Student: The target is a polyketide cyclase from Nocardioidaceae, possibly just one domain of it: MPAGRRAGRAAPGRRGLQPRRDPLTRLEITFPVPPDRAFAYLADPRNRPEWQSSLRAVADLSAATEGAPTAAGVTWTDVTVVPGVRPRMRTVQSEAPLLWVEEGRCGPARARLALAFSPCPGGTRVVAEFDVHALGLGWLVTVLSRPAIGADLRRAARVLAAAR

The starting binder is a nanobody: EVQLVESGGGLVQTGGSLRLSCTASGSISIFYLMGWYRQVPGTQYELVAGILSDGRTGYEDSVKGRFTISRDNAKNTLYLQMNSLKPEDTGMYYCAGVDFSKRRASWGQGTQVTVSS

A model of the two together, with the target as the first chain:
Amino acid sequence: MPAGRRAGRAAPGRRGLQPRRDPLTRLEITFPVPPDRAFAYLADPRNRPEWQSSLRAVADLSAATEGAPTAAGVTWTDVTVVPGVRPRMRTVQSEAPLLWVEEGRCGPARARLALAFSPCPGGTRVVAEFDVHALGLGWLVTVLSRPAIGADLRRAARVLAAAR
Amino acid sequence: EVQLVESGGGLVQTGGSLRLSCTASGSISIFYLMGWYRQVPGTQYELVAGILSDGRTGYEDSVKGRFTISRDNAKNTLYLQMNSLKPEDTGMYYCAGVDFSKRRASWGQGTQVTVSS
Repeated sequence: MPAGRRAGRAAPGRRGLQPRRDPLTRLEITFPVPPDRAFAYLADPRNRPEWQSSLRAVADLSAATEGAPTAAGVTWTDVTVVPGVRPRMRTVQSEAPLLWVEEGRCGPARARLALAFSPCPGGTRVVAEFDVHALGLGWLVTVLSRPAIGADLRRAARVLAAAR
Repeated sequence: EVQLVESGGGLVQTGGSLRLSCTASGSISIFYLMGWYRQVPGTQYELVAGILSDGRTGYEDSVKGRFTISRDNAKNTLYLQMNSLKPEDTGMYYCAGVDFSKRRASWGQGTQVTVSS
């Protein structure tokens, strides 16, 4: 079968909307709370050290964080367990309780994490999509990050389960 | 970008039914998730019902068994069938869709649903 078959693109036609990279960059975790509770917890940068194992703290919270911690435009620094690695972070999209997107930079590396929230039996289906761009190695870093991101989201789900 | 327009709201008595429609200006197949949200003025948006691109659905507990979400990709339309309406279902109902690949959400302008005693 020739790769790159273009003729006969009678495929379902809607292929400009390609989720094909999804198995490597997309995760789904069930949270045992309603969507607005899951959103409020995950989108608040002050909660990050509680559920992200790579973080010791968050720092340099923007002034807007005090009144609207989940709002688009909020910025902070992730203080990681690796000395000297302190990504600068920003909430780039926040449509509560539907969609939250962050972007981070550390040197030449850039990362994005998007969370979509939908109701499901037992609570909320949180779907994470992420990617890392790092000097041509972004795809490898993205693949290797998948287990860690999954573990962090499962930890967040356990924290929210305990606080019910 | 893709615009969403709701219709079908109105005044109805307790126990009545309404069918809301959300028509898109383009293909709704771009949306990983579509949903219906409602708001009483001065409150947060409440997710009422959601449907994923693979057909899986979810409902807020207070509407389970009374409301049914569906989508028709050929007509680029999302529906909410609302049965056994109660006064507490009164609010502004919004259609929303998430284009996950573009990390973008689209919202409609809303349609008012009022359920009288």

How does it sit on the target?

Tutor: It has no reliably predicted placement. All structures and binding effects here come from computation, not measurement. Residues are numbered sequentially along each chain, not by an antibody scheme.

Student: Would L52F, in CDR2, hurt how this binder sticks to the target?

Tutor: Yes, it's predicted to hurt. A larger aromatic ring replaces a branched side chain, but neither version settles into a pose whose contacts could explain the loss.

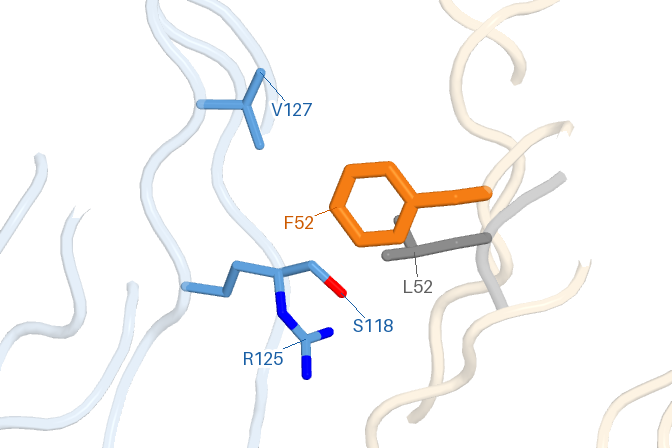
Binder edit L52F, with the old side chain gray, the new one orange, and target S118, R125 and V127 blue. In every panel, a dashed line is a polar contact in that particular model; the text goes by what most predictions agree on, which may be fewer bonds.

Student: Would it bind better or worse after F100Y, in CDR3?

Tutor: Worse, by prediction. The ring gains only a hydroxyl, and what that group meets is uncertain.

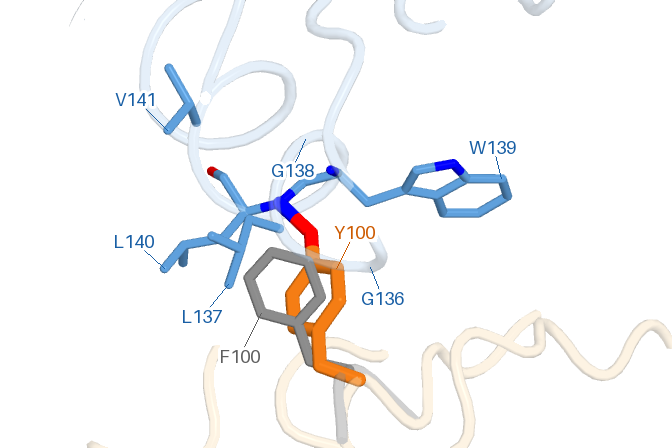
F100Y with target G136 through V141, the old binder laid onto the new pose.

Student: Is G58A, in CDR2, an upgrade or a downgrade?

Tutor: A predicted downgrade. Alanine adds a methyl and restricts the backbone, though no dependable contacts show whether either matters.

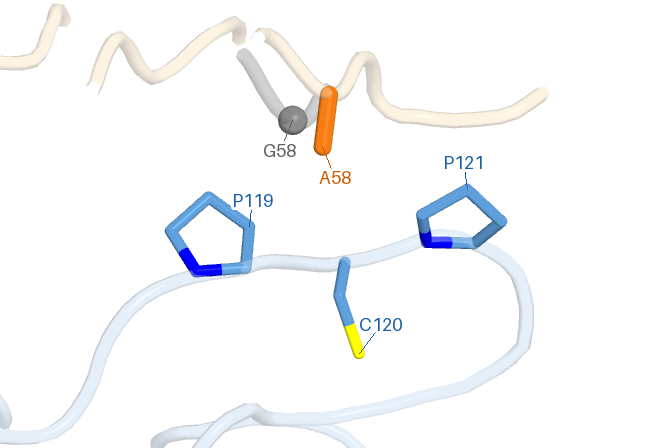
G58A with target P119, C120 and P121.

Student: True or false: A105D, in CDR3, would outperform the running best.

Tutor: False, it's expected to underperform. A small nonpolar residue becomes negatively charged, but with placement unresolved, the cause stays open.

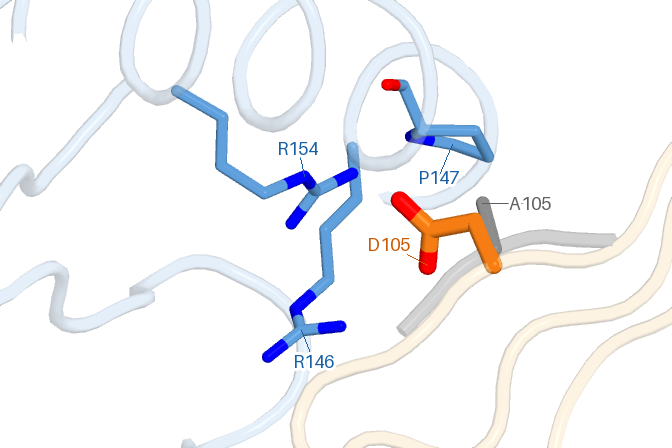
A105D with target R146, P147 and R154, the old binder laid onto the new pose.

Student: Would Y32W, in CDR1, hurt binding?

Tutor: No, the prediction shows no real effect. One large aromatic replaces another without establishing a pose, so Y32 stays.

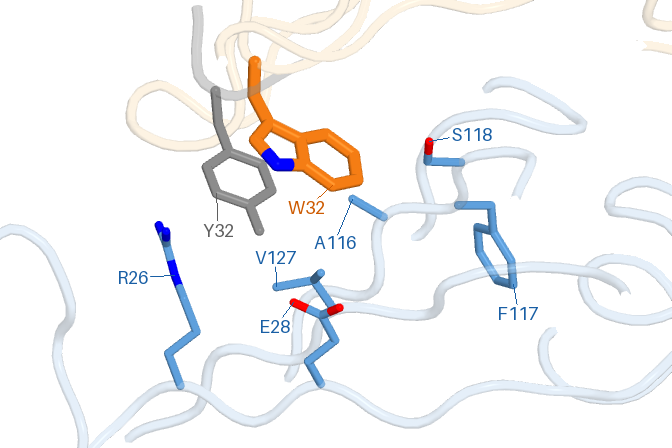
Y32W with target R26, E28, A116 through S118, and V127.

Student: Better or worse after I30T/Y59H, in CDR1 and CDR2?

Tutor: Worse, as modelled. Both side chains become smaller and more polar, but their effects can't be separated, and the pose remains uncertain. The starting design is still the running best.

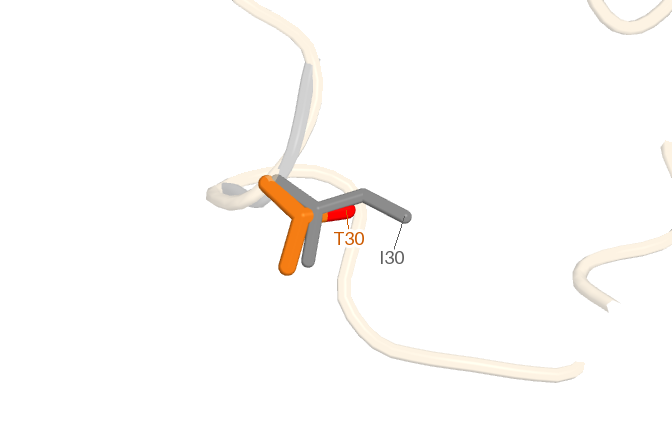
I30T, the old binder laid onto the new pose, with no target residue close enough to draw.

Student: Is S53N/R104K an upgrade or a downgrade?

Tutor: A predicted upgrade, and both edits carry forward. The binder now has a credible pose against the target's strands. Its N53, in CDR2, makes no consistent contact, while K104, in CDR3, keeps the positive charge and just grazes target Q93 and L99. That hardly explains the gain, and neither edit can claim it alone.

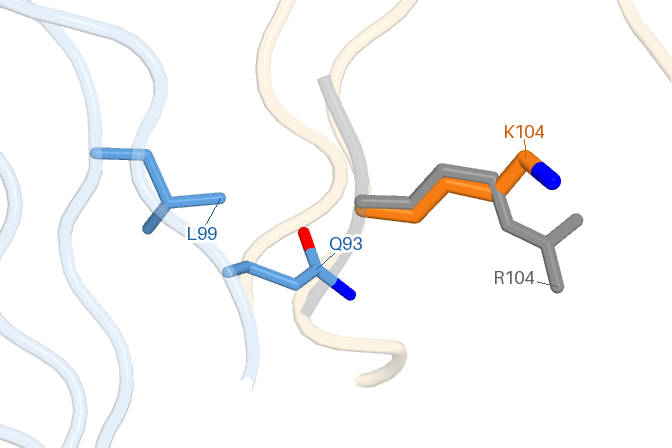
R104K with target Q93 and L99.

Student: True or false: F100Y, made on this new running best, would outperform it.

Tutor: False, it's predicted to fall far short. Binder F100 rests against target A114, A116, V127 and E129, whereas the tyrosine design loses its clear placement. A hydroxyl may be costly to accommodate on that mostly nonpolar patch.

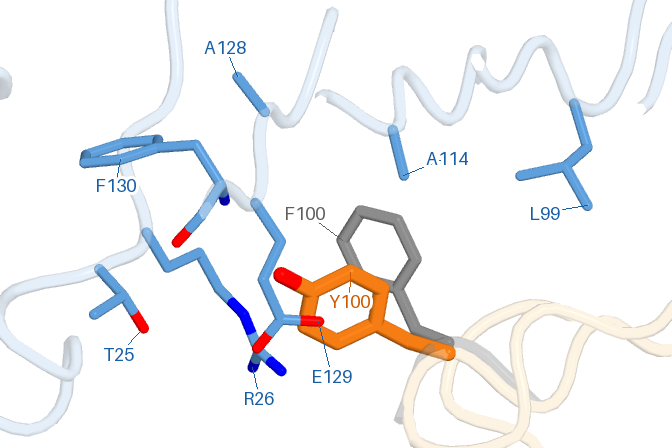
F100Y laid onto the earlier design's pose, with target residues including R26, L99, A114 and E129.

Student: Would Y32G hurt how it sticks?

Tutor: Yes, it's expected to hurt. Binder Y32 leans on target V127, and with glycine the pose becomes uncertain. Removing the ring probably removes useful packing, which fits tryptophan being tolerated earlier.

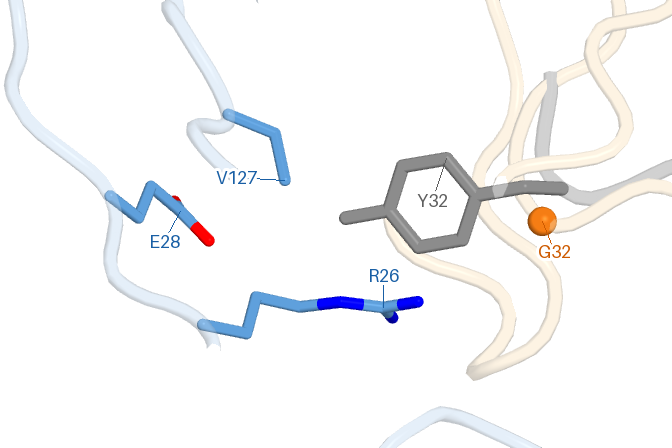
Y32G with target R26, E28 and V127.

Student: Would it bind better or worse after L52H?

Tutor: Far worse, by prediction. Binder L52 lies against target R125, and histidine leaves no dependable pose. Since phenylalanine also loses, an aliphatic side chain may fit along that arginine better than a flat ring does.

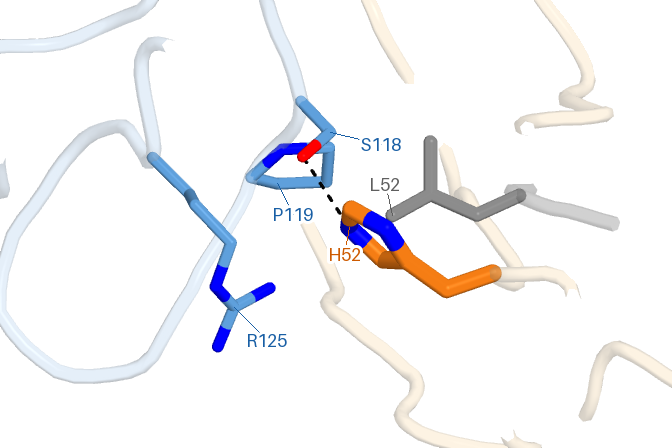
L52H with target S118, P119 and R125.

Student: Is L33Q, in CDR1, an upgrade or a downgrade?

Tutor: A large predicted upgrade, and it joins the running best. Binder L33 packs against target L98 and S118, while Q33 instead hydrogen-bonds to the backbone of target F117. The amide plausibly satisfies an exposed backbone group on that strand, adding a directional anchor that leucine's side chain cannot supply.

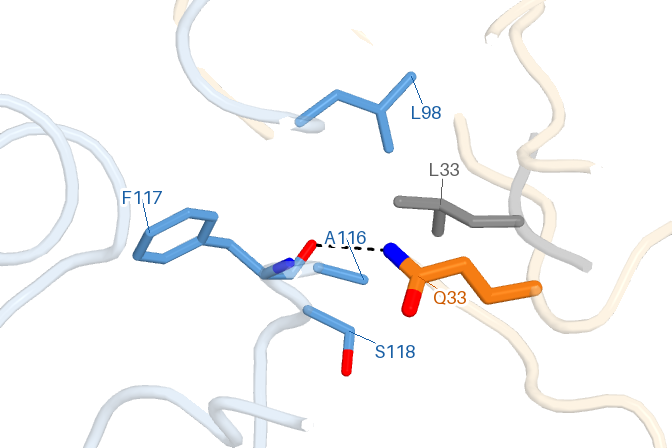
L33Q with target L98, A116, F117 and S118.

Student: True or false: F100L would outperform the running best.

Tutor: True, it's predicted to bind better, so it's kept. Binder F100 covers target A114, A116, V127 and E129; L100 keeps E129 and trades the others for target R26. Leucine may fit the hydrocarbon stems of those charged residues more comfortably, which would also explain why the still larger tyrosine doesn't help.

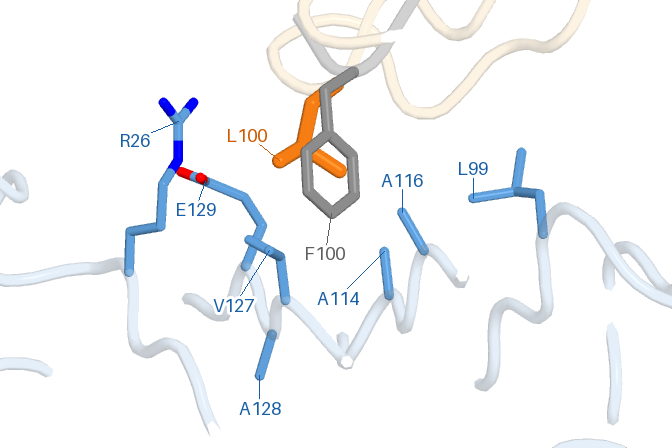
F100L with target residues including R26, A114, A116, V127 and E129.

Student: Would G50E/L52F, both in CDR2, hurt binding?

Tutor: Yes, it's predicted to hurt badly. Binder G50 skims target P119 and binder L52 meets target R125, but after the edits there is no trustworthy pose. Glutamate may force bulk and charge into a tight space. However, L52F is unfavorable alone in the starting design, so G50E can't be singled out.

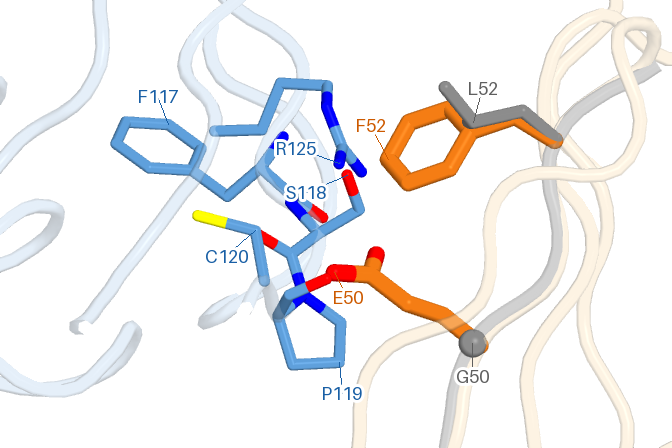
G50E/L52F laid onto the earlier design's pose, with target F117 through C120 and R125.

Student: Better or worse after K104R?

Tutor: Neither, predicted binding is similar, so K104 stays. Either positive side chain only brushes target Q93 and L99. This reversal hints that S53N matters more in the earlier pair, though the binder has changed elsewhere since.

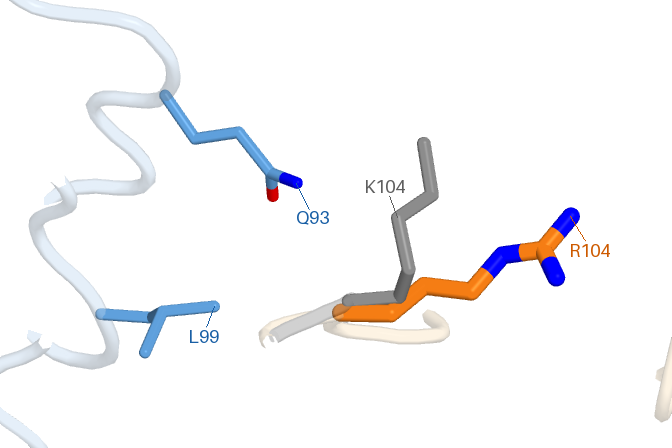
K104R with target Q93 and L99.

Student: Is G50T/N53P an upgrade or a downgrade?

Tutor: Neither; it's modelled as a sideways move and isn't kept. Binder T50 sits against target S118 and P119, where glycine scarcely reaches P119. Binder P53, like the asparagine, has no lasting contact. The added packing may be worth little, or the edits may offset each other.

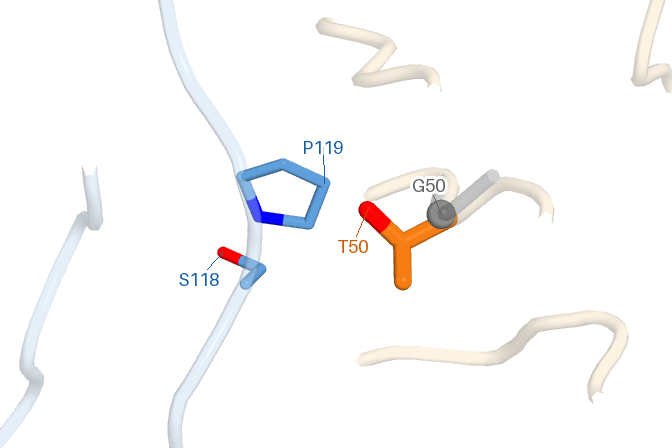
G50T with target S118 and P119.

Student: Which design is best overall?

Tutor: The one carrying L33Q/S53N/F100L/R104K, which has a confidently modelled interface and far better predicted binding than the start: EVQLVESGGGLVQTGGSLRLSCTASGSISIFYQMGWYRQVPGTQYELVAGILNDGRTGYEDSVKGRFTISRDNAKNTLYLQMNSLKPEDTGMYYCAGVDLSKRKASWGQGTQVTVSS

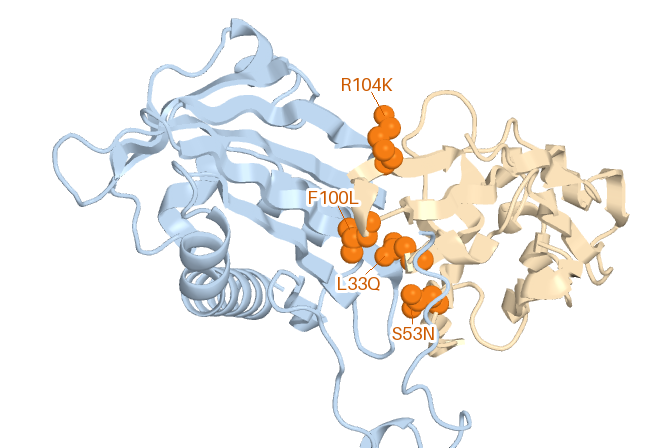
The whole final complex, target pale blue and binder pale orange, with side chains that differ from the start as orange spheres.

Student: So what does this target want from a binder?

Tutor: The predictions favor packing across its strands, together with a polar anchor. On the binder, that means glutamine at 33 to bond with the target's F117 backbone, leucine at 100 against target R26 and E129, leucine at 52 against target R125, and an aromatic at 32 over target R26 and V127.

Other binder residues complete the modelled interface, though no edit tests them. Framework Y37 and W107 join CDR3's V98 around target L98, with W107 also hydrogen-bonding to target E95. Framework L47 meets target P35 and P119. Binder R56 and R103 form salt bridges with target E28 and D131 respectively, despite nearby target arginines, and R103 adds a backbone hydrogen bond to target Q93.

Binder position 104 appears to accept lysine or arginine. The predictions favor avoiding tyrosine at 100, phenylalanine or histidine at 52, glycine at 32, and the G50E/L52F combination.